# A Nanobody on a Bacterial DNA-Binding Domain: Reading the Interface Mutation by Mutation

The target is the DNA-binding NarL/FixJ family response regulator from Deinococcus, or possibly one domain of it. Proteins of this family are bacterial regulators that bind DNA to control genes. The binder is a nanobody, a single antibody domain that meets its target mainly through three loops, CDR1, CDR2 and CDR3.

Target sequence: MKLTTYPYSNLFSVRQIEILRRVAQGFSNQEIGLQLYLSEKTVRNQLCTIYATLGVGNRVHATRWALRAGLVDLEPGVNELDVLKVHTAEQGNHQGAVRSVI

Starting nanobody: EVQLVESGGGLVQPGGSLRLSCTASGMGVFIVKMGWYRQAPGNQRELAATINFIGRPKYADSVKGRFTISRDKNTVYLQMNSLKPEDTAVYYCHLLAVPEPPDFEDYWGQGTQVTVSS

Co-folded model of the target and the binder:
């Protein structure tokens, strides 16, 4: 983990940052669990805590927050809103595999 | 009340170096990112470098390899090496914070002049 503790950054554990980054990349809770060696239930519970900390009510708003905070890289010429639209479309266009999030 | 105090600007010859610093004070808020934007006369303000709360930097293409950003608590530093005349600009410290979740607020310094000329 490359996370360095800063003043005012103690609101998130390293695990929570890793989960939030993957949410912003468009991974499902199940996929995140596989990548981080966590159960899907643990990912969901951590996301509930993350959303409360961010003051957001859903995955889309958490993704917007993560993009604005620079937690993931954007391709040149693509703004944060355009990336969010792509993630939303992918969630809605999958073969019914898109899962509601807390 | 949030205040940003910038320092380190000045006049330097091409190929020279300068180090900018910016200290945020009056804070009771979560700091998301700090860094510098720059504005040359007649141009729009543009990103030079930022660093976020997890230590991840971002640079404009025009400064990569020459500028290095770092942060120590509420102070951010920009080491500017191999300076060129096109780096001449007013450099504004920028702070992105969350005073009350989920809302972001942008804060700006007064600017410090960097001039690169013979």
């Amino acid at each position: 983990m490359k996370l360095t503790t800063y003043p005012y950054s103690n609101l998130f554990s390293v695990r929570q940052i890793e989960i939030l980054r993957r949410v912003a990349q468009g991974f499902s809770n199940q996929e995140i669990g596989l990548q981080l060696y966590l159960s899907e239930k643990t990912v969901r519970n951590q996301l509930c805590t993350i959303y409360a900390t961010l003051g957001v009510g859903n995955r889309v708003h958490a993704t917007r927050w993560a993009l604005r905070a620079g937690l993931v890289d954007l391709e040149p010429g693509v703004n944060e809103l355009d990336v969010l639209k792509v993630h939303t479309a992918e969630q809605g266009n999958h073969q019914g595999a898109v899962r509601s999030v807390i | 009340e949030v205040q940003l105090v910038e320092s380190g600007g000045g006049l330097v010859q091409p190929g020279g170096s300068l180090r900018l610093s910016c200290t945020a004070s009056g804070m009771g808020v979560f700091i998301v990112k700090m860094g510098w934007y720059r504005q040359a006369p007649g141009n729009q303000r543009e990103l030079a470098a930022t660093i976020n709360f997890i230590g991840r930097p971002k640079y404009a293409d025009s400064v990569k390899g020459r500028f290095t950003i770092s942060r120590d608590k509420n102070t951010v530093y920009l080491q500017m090496n191999s300076l060129k005349p096109e780096d001449t600009a007013v450099y504004y410290c920028h702070l992105l914070a969350v005073p009350e979740p989920p809302d972001f607020e942008d804060y700006w310094g007064q600017g410090t002049q960097v001039t690169v000329s013979s």

Residues are numbered sequentially along each chain, not by an antibody scheme. Structures and binding effects alike are computed, scored at the interface by a structure prediction model; none is measured.

The site combines greasy, aromatic and charged features. Target helices supply Ile17, Arg21, Trp65, Arg68 and Ala69, while loops supply Tyr8, Leu11, Phe12, Gly55, Gly70, Leu71, Val72 and Asp73. In the starting model, CDR1 lies over Tyr8, Leu11 and Trp65. CDR2 reaches Ile17 and Leu71, with binder Arg56 paired to target Asp73. CDR3 covers Trp65 and Arg68.

Each candidate below is built on the working design, the best found so far, and is compared with it.

## CDR3 over Trp65 and Arg68, with CDR1 and CDR2 alongside

If you have time, could you check for me whether P102E with F104E, both in CDR3, gives the target a stronger partner than the working design?

Prediction: No, a far weaker one. In the working design, Pro102 sits against target Gly55 and Phe104 against Trp65 and Arg68. With both glutamates in place, the model finds no placement it trusts, so no new contacts can be read. A likely reason is that charged side chains replace greasy ones beside Trp65. The working design stays.

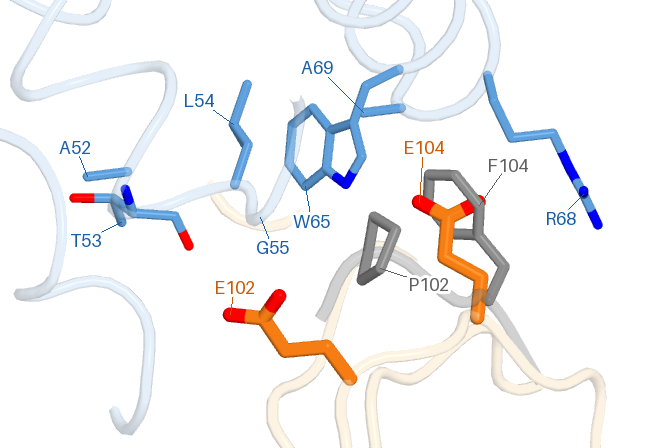
P102E and F104E laid onto the earlier design's pose, old side chains gray, new ones orange and target residues blue, including Gly55, Trp65 and Arg68. Dashes in these pictures mark polar contacts in a single prediction; a bond that most other predictions lack is treated as absent in the text.

Describe the change in predicted affinity resulting from I31F in CDR1 together with P57T in CDR2.

Prediction: Affinity holds roughly steady. Ile31 touches target Tyr8, and Phe31 loses that contact; position 57 has no steady contact before or after. The binder shifts, so Val32 gains Trp65, Lys33 pairs with Glu80 and Tyr37 reaches Leu81, while Phe30 loses Leu11 and Phe53 loses Phe12. These gains and losses may offset each other. The mutations are not carried forward.

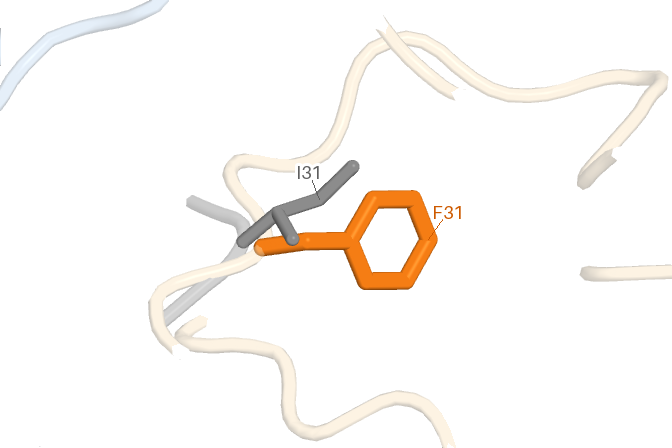
I31F, with the old binder laid onto the new pose; no target residue is close enough to be drawn.

Does N52D in CDR2, combined with D106E in CDR3, compromise binding relative to the working design?

Prediction: Yes, it compromises it severely. The Asn52 side chain hydrogen-bonds to the backbone of target Ala69 and Gly70, and Asp106 forms a salt bridge with Arg68. The candidate has no reliable pose. N52D puts a negative charge where a neutral amide was, and D106E keeps the charge on a longer side chain; either could be at fault. The working design is unchanged.

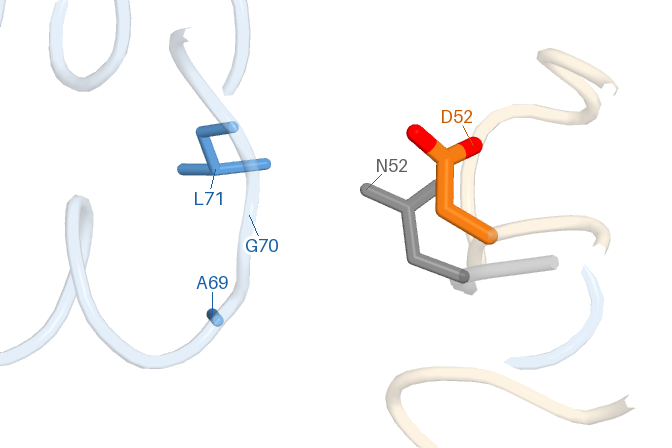
N52D, with target residues Ala69, Gly70 and Leu71 drawn.

## The CDR2 pocket and the tip of CDR3

Is the CDR2 pair I51T and I54L a gain-of-affinity substitution?

Prediction: No, it reduces affinity. Ile54 packs against target Ile17 and Leu71, and Leu54 still does. Position 51 has no steady target contact with either residue. The binder shifts somewhat, but the listed contacts do not explain the drop. Neither mutation is kept.

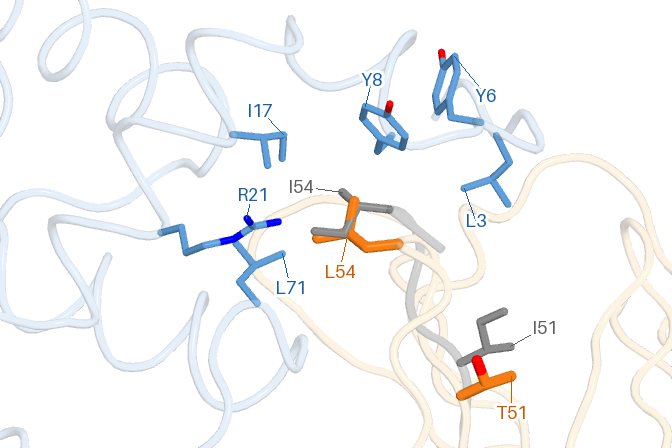
I54L and I51T, with target residues including Tyr8, Ile17, Arg21 and Leu71 drawn.

I'm sorry to bother you, but could you say whether F30W in CDR1, I54V in CDR2 and V98G in CDR3 are together a favourable change for binding the target?

Prediction: No, unfavourable. Phe30 covers target Tyr8, Ser9, Leu11 and Trp65, Ile54 fills in against Ile17 and Leu71, and Val98 only grazes Trp65. The candidate's pose is too uncertain to show what replaces them. I54V and V98G both trim greasy surface, which may contribute, but the three effects cannot be separated. The working design stands.

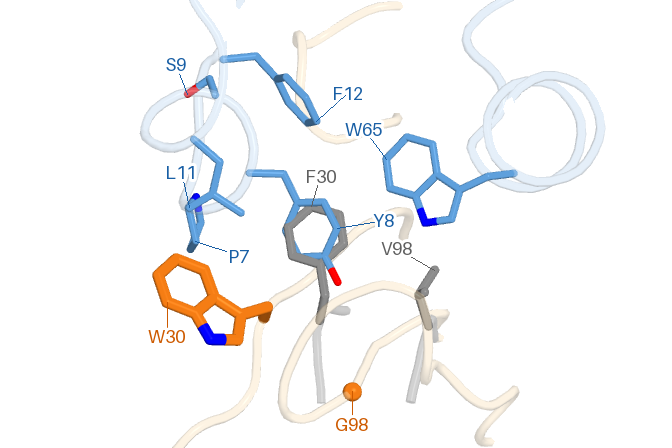
F30W and V98G, with target residues including Tyr8, Leu11, Phe12 and Trp65 drawn.

If you have time, could you check for me whether I31F, P57T and P101M, the last in CDR3, give the target a stronger partner than the working design?

Prediction: Yes, a stronger partner. Pro101 lies only lightly against target Thr53, Leu54 and Gly55, whereas Met101 packs against Leu11, Leu54 and Trp65. The pose shifts: Val32 gains Trp65, and Tyr37 and Arg45 gain Leu81, while Phe53 loses Phe12 and Pro102 loses Gly55. I31F and P57T alone are roughly neutral, so P101M probably makes the difference, perhaps because its longer greasy side chain covers more of the surface. All three mutations enter the working design.

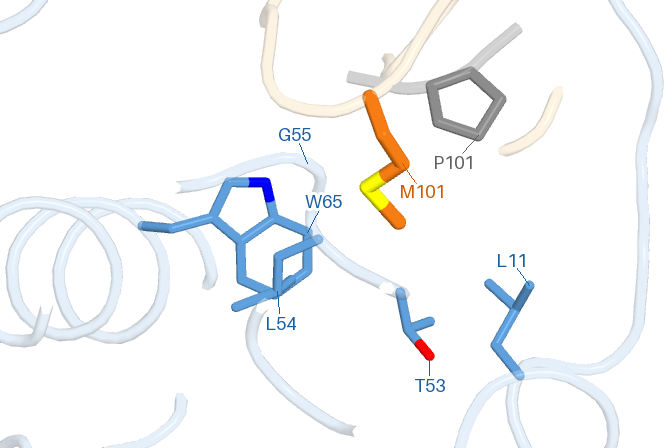
P101M, with target residues Leu11, Thr53, Leu54, Gly55 and Trp65 drawn.

Describe the change in predicted affinity resulting from P99A, P102L and F104Y, all in CDR3.

Prediction: Affinity falls by a large margin. Pro99 lightly meets target Met1 and Leu3. Pro102 now packs against Val56 and makes a backbone hydrogen bond to Trp65, while Phe104 covers Trp65 and Arg68. None of this can be traced in the candidate, whose pose is unreliable. F104Y adds a polar hydroxyl to a greasy contact, a possible cost, though the other two mutations may matter as much. The working design remains.

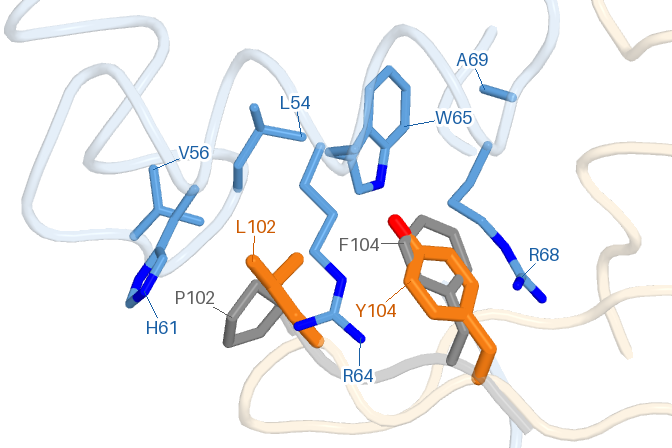
P102L and F104Y, with target residues including Val56, Trp65, Arg68 and Ala69 drawn.

## The CDR1 face and Phe53 in CDR2

Does the set G28R and V32Y in CDR1, with G55L in CDR2, compromise binding relative to the working design?

Prediction: Yes, it compromises it badly. Val32 packs against target Trp65 and Ala69. The glycines do less: Gly28 skims Leu3 and Thr4, and Gly55 skims Tyr8. The model gives no dependable pose for the candidate. Tyrosine is much bulkier than valine and may not fit at position 32, but the set does not isolate it. Nothing is carried forward.

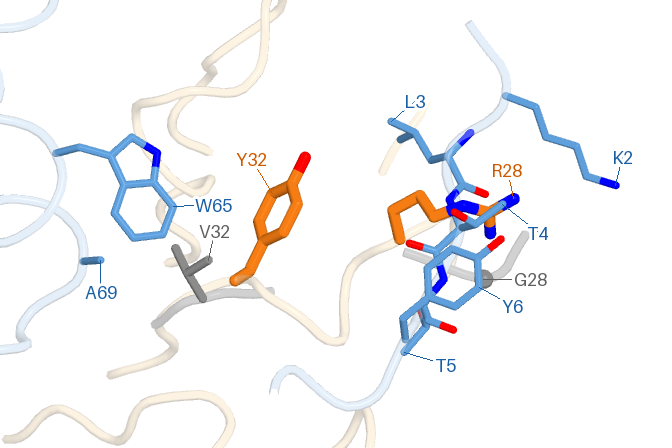
G28R and V32Y laid onto the earlier design's pose, with target residues including Leu3, Thr4, Trp65 and Ala69 drawn.

Is the combination of G28F in CDR1, F53V in CDR2 and F104H in CDR3 a gain-of-affinity substitution?

Prediction: No, it reduces affinity greatly. Phe53 packs against target Tyr8, Ile17, Trp65 and Leu71, and its backbone hydrogen-bonds to Tyr8. Phe104 covers Trp65 and Arg68, while Gly28 has only slight contact. The new arrangement cannot be read with confidence. F53V and F104H each remove a greasy aromatic ring, a plausible cause of the loss. The working design holds.

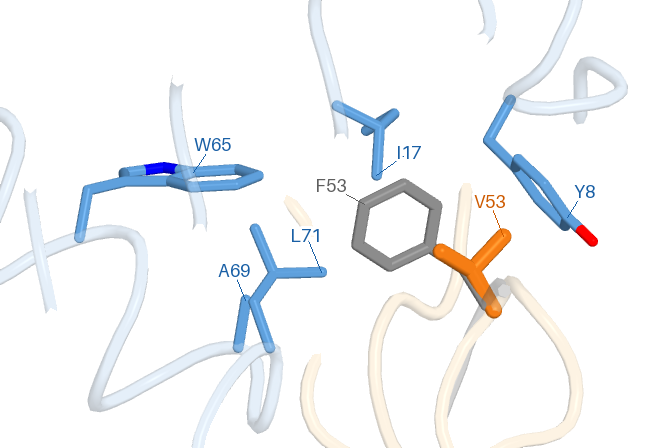
F53V laid onto the earlier design's pose, with target residues Tyr8, Ile17, Trp65, Ala69 and Leu71 drawn.

I'm sorry to bother you, but could you say whether K58Y in CDR2, with L96Y and Y107L in CDR3, is a favourable change for binding the target?

Prediction: No, strongly unfavourable. Lys58 forms a salt bridge with target Glu80, Leu96 packs against Arg68, and Tyr107 has no steady target contact. The candidate yields no trustworthy pose. K58Y gives up the positive charge facing Glu80, which may hurt, but the blame cannot be divided among the three. All are dropped.

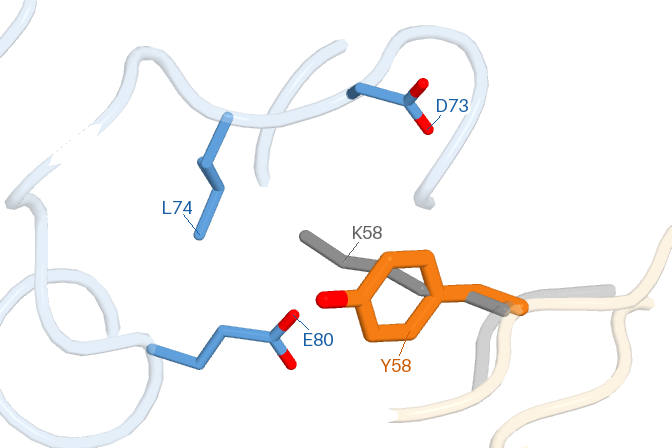
K58Y laid onto the earlier design's pose, with target residues Asp73, Leu74 and Glu80 drawn.

If you have time, could you check for me whether G28W in CDR1, F53L in CDR2 and M101I in CDR3 make a stronger partner for the target than the working design?

Prediction: No, a much weaker one. Phe53 spans target Tyr8, Ile17, Trp65 and Leu71, Met101 packs against Leu11, Leu54 and Trp65, and Gly28 barely meets Leu3 and Thr4. The model cannot place the candidate securely. Leucine is greasy but lacks phenylalanine's ring, so position 53 may need the aromatic; the other mutations leave this open. The working design stays.

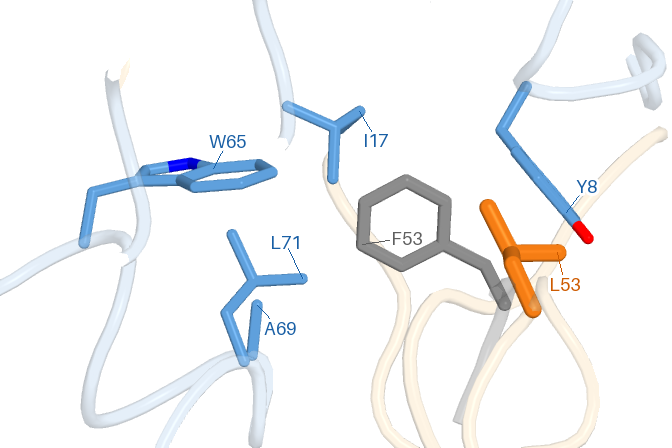
F53L laid onto the earlier design's pose, with target residues Tyr8, Ile17, Trp65, Ala69 and Leu71 drawn.

Describe the change in predicted affinity resulting from V32F in CDR1 with H94L and Y107I in CDR3.

Prediction: Affinity falls sharply. Val32 packs against target Trp65 and Ala69, and His94 against Leu84; Tyr107 has no steady contact. The candidate's pose is not reliable enough to compare. Phenylalanine is greasy like valine but larger, so crowding at position 32 is a possible reason, unproven in this mixture. The mutations are set aside.

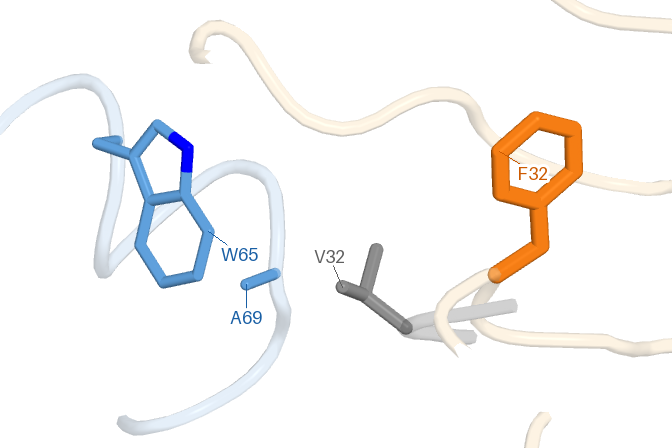
V32F laid onto the earlier design's pose, with target residues Trp65 and Ala69 drawn.

## Charged contacts: Arg56 and Asp106

Does R56F in CDR2, paired with V98Y in CDR3, compromise binding relative to the working design?

Prediction: Yes, it compromises it. Arg56 forms a salt bridge with target Asp73, hydrogen-bonds to the backbone of Gly70 and Leu71, and packs against Leu71 and Val72, despite sitting near the like-charged Arg21. Phe56 keeps none of these and packs on Arg21 instead. Tyr98 gains a hydrogen bond to the backbone of Leu54 and packs on Trp65, but Met101 leaves Trp65 for Gly55, and Phe53 loses its backbone bond to Tyr8 while gaining Phe12. Losing the charge pairing with Asp73 probably outweighs the gains. The working design is kept.

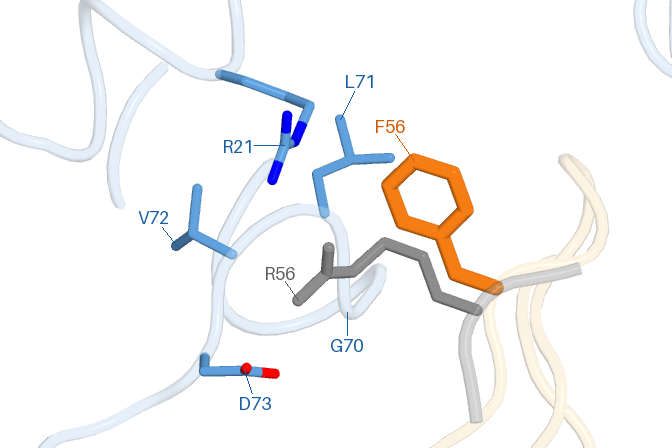
R56F, with target residues Arg21, Gly70, Leu71, Val72 and Asp73 drawn.

Is F53V in CDR2 with E100Y in CDR3 a gain-of-affinity substitution?

Prediction: No, it reduces affinity heavily. Phe53 holds its broad contact with target Tyr8, Ile17, Trp65 and Leu71, and Glu100 packs against Met1. No confident arrangement emerges for the candidate. Valine offers much less greasy surface than phenylalanine, a likely contributor, though E100Y changes at the same time. Neither is adopted.

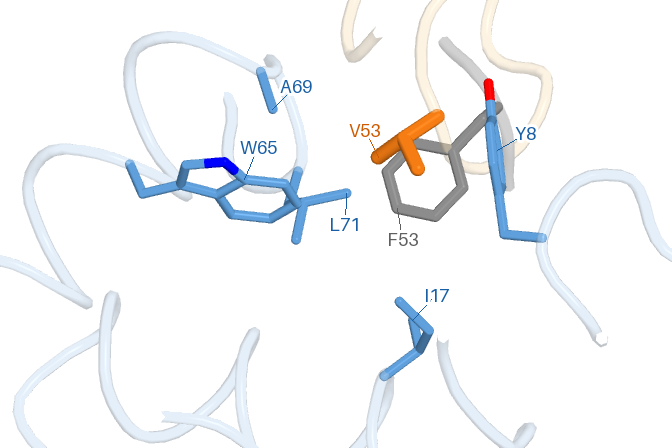
F53V, with target residues Tyr8, Ile17, Trp65, Ala69 and Leu71 drawn.

I'm sorry to bother you, but could you say whether G55Y in CDR2 with D106N in CDR3 is a favourable change for binding the target?

Prediction: Yes, favourable. Gly55 only brushes target Tyr8, and Tyr55 has no steady contact. Asp106 gives up its salt bridge with Arg68, leaving Asn106 lightly touching Arg68 and Ser100. The binder shifts: Phe30 gains Trp65, but Lys33 loses its hydrogen bond to the backbone of Arg68, and Tyr37 and Arg45 lose Leu81. More contacts vanish than appear, so they do not explain the gain, and neither mutation can be credited alone. Both join the working design.

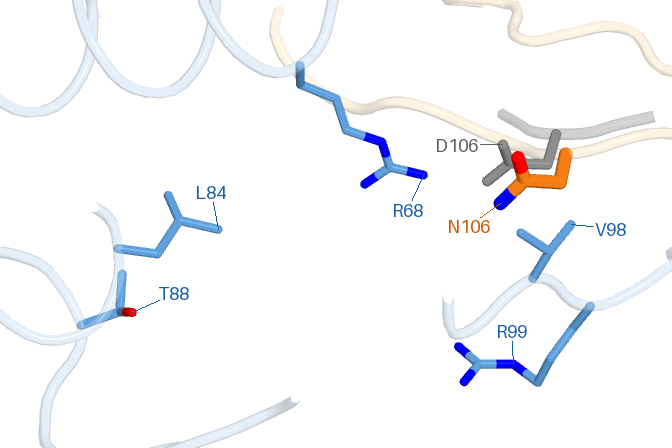
D106N, with target residues including Arg68, Val98 and Arg99 drawn.

## Phe30, the edge of CDR1 and the CDR2 pocket

If you have time, could you check for me whether F30Y in CDR1 with P102I in CDR3 gives the target a stronger partner than the working design?

Prediction: No, a far weaker one. Phe30 packs against target Leu11 and Trp65; Tyr30 keeps Leu11 and gains Tyr8 but loses Trp65. Pro102 gives up both its packing on Val56 and its backbone hydrogen bond to Trp65, as Ile102 has no steady contact. Leu96 also loses Arg68. New contacts from Lys33 to Glu80 and from Tyr37 to Leu81 and Leu84 do not compensate. Lost contact around Trp65 is the likeliest reason. The working design stays.

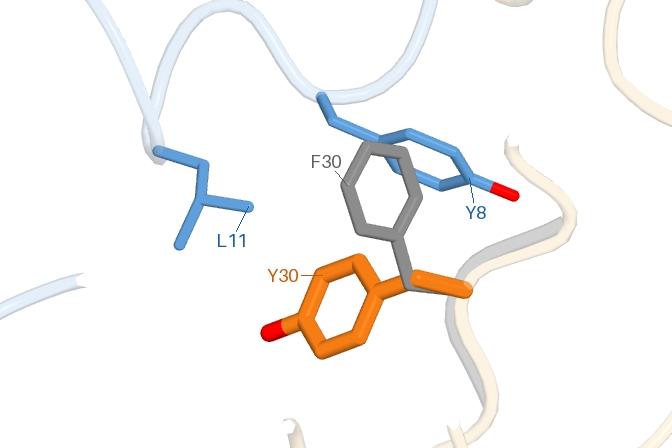
F30Y, with the old binder laid onto the new pose and target residues Tyr8 and Leu11 drawn.

Describe the change in predicted affinity resulting from G28I in CDR1 together with Y107S in CDR3.

Prediction: Affinity falls by a wide margin. Neither Gly28 nor Tyr107 has a steady target contact in the working design, and the candidate's pose is unreliable. The contacts therefore do not explain the loss. One possibility is that a bulkier residue at position 28 disturbs CDR1, but Y107S could equally be responsible. Neither mutation is retained.

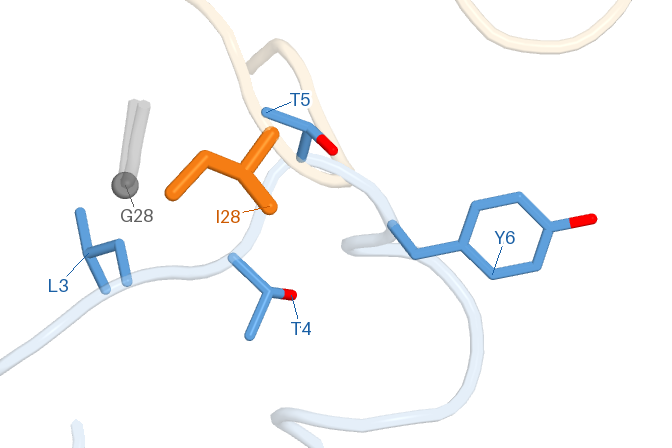
G28I laid onto the earlier design's pose, with target residues Leu3, Thr4, Thr5 and Tyr6 drawn.

Does the trio Y55L and R56K in CDR2 with N106S in CDR3 compromise binding relative to the working design?

Prediction: No, it roughly matches it. Leu55 packs on target Tyr8, which Tyr55 does not. Lys56 keeps the salt bridge with Asp73 and the packing on Leu71 and Val72, but loses Arg56's hydrogen bonds to the backbone of Gly70 and Leu71. Ser106 drops Asn106's light touch on Arg68 and Ser100. Keeping a positive charge at position 56 may help preserve binding. With no clear gain, the trio is not carried forward.

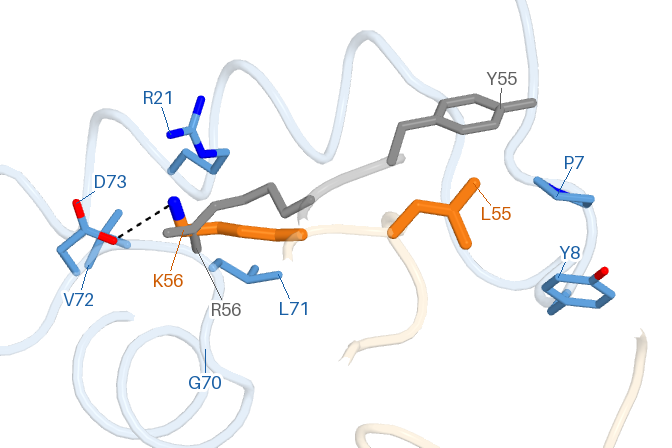
R56K and Y55L, with target residues including Tyr8, Arg21, Leu71 and Asp73 drawn.

Is the set V29L in CDR1, I54F in CDR2 and F104M in CDR3 a gain-of-affinity substitution?

Prediction: No, it reduces affinity drastically. Val29 has no steady target contact, Ile54 packs against target Ile17 and Leu71, and Phe104 covers Trp65, Arg68 and Ala69. The candidate has no dependable pose. F104M removes an aromatic ring and I54F adds one in a different place; either change of shape could be costly. The working design stands.

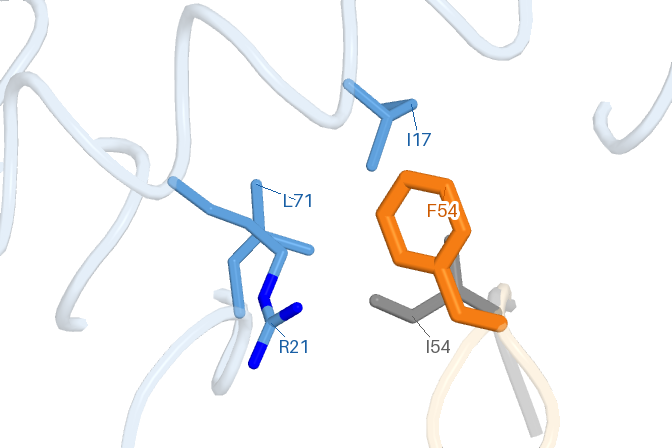
I54F laid onto the earlier design's pose, with target residues Ile17, Arg21 and Leu71 drawn.

## The best design

The best design overall is the working design carrying I31F, P57T, P101M, G55Y and D106N. It is predicted to bind far better than the starting nanobody, and its modelled interface is moderately confident.

Best nanobody: EVQLVESGGGLVQPGGSLRLSCTASGMGVFFVKMGWYRQAPGNQRELAATINFIYRTKYADSVKGRFTISRDKNTVYLQMNSLKPEDTAVYYCHLLAVPEMPDFENYWGQGTQVTVSS

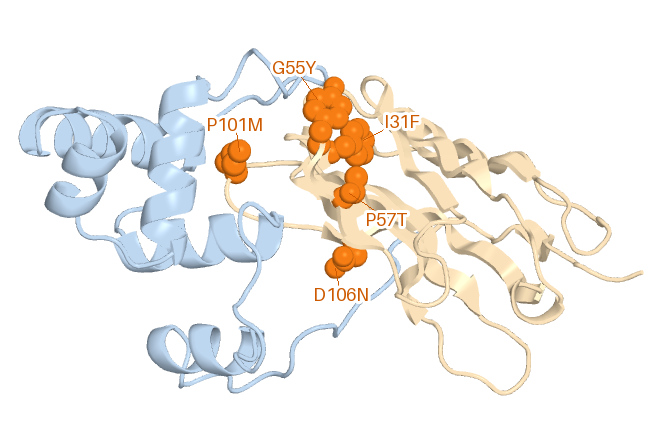
The whole final complex, target pale blue and binder pale orange, with the side chains that differ from the start as orange spheres.

## What this target wants from a binder

The predictions favor a greasy, partly aromatic surface around target Trp65, anchored by a positive charge facing Asp73. Most mutations were tried in groups, so much of this advice is provisional.

In CDR3, keep Phe104: Glu, Tyr, His and Met all appear in much weaker candidates. Pro102 also looks worth keeping, since Glu, Leu and Ile all coincide with large losses. At position 101, a long, flexible, greasy methionine is the best-supported improvement.

In CDR2, keep Phe53 against Tyr8, Ile17 and Leu71, as candidates with Val or Leu there fall far behind. Ile54 is the safest choice in its pocket; Leu, Val and Phe all accompany losses. Position 56 favors a positive charge: Arg is best supported, Lys appears tolerable, and Phe accompanies a loss. Asn52 should probably stay neutral and able to hydrogen-bond.

In CDR1, Phe30 and a compact Val32 are favored, while larger aromatic residues at position 32 accompany large losses. Gly28 is best left alone, although its few contacts do not show why.

Position 106 is less settled. Losing the salt bridge with Arg68 is compatible with better predicted binding when G55Y is also present, so a visible charge pair is not always essential. Above all, avoid placing charge in the greasy contacts around Trp65, and avoid trimming the aromatic side chains that cover the site.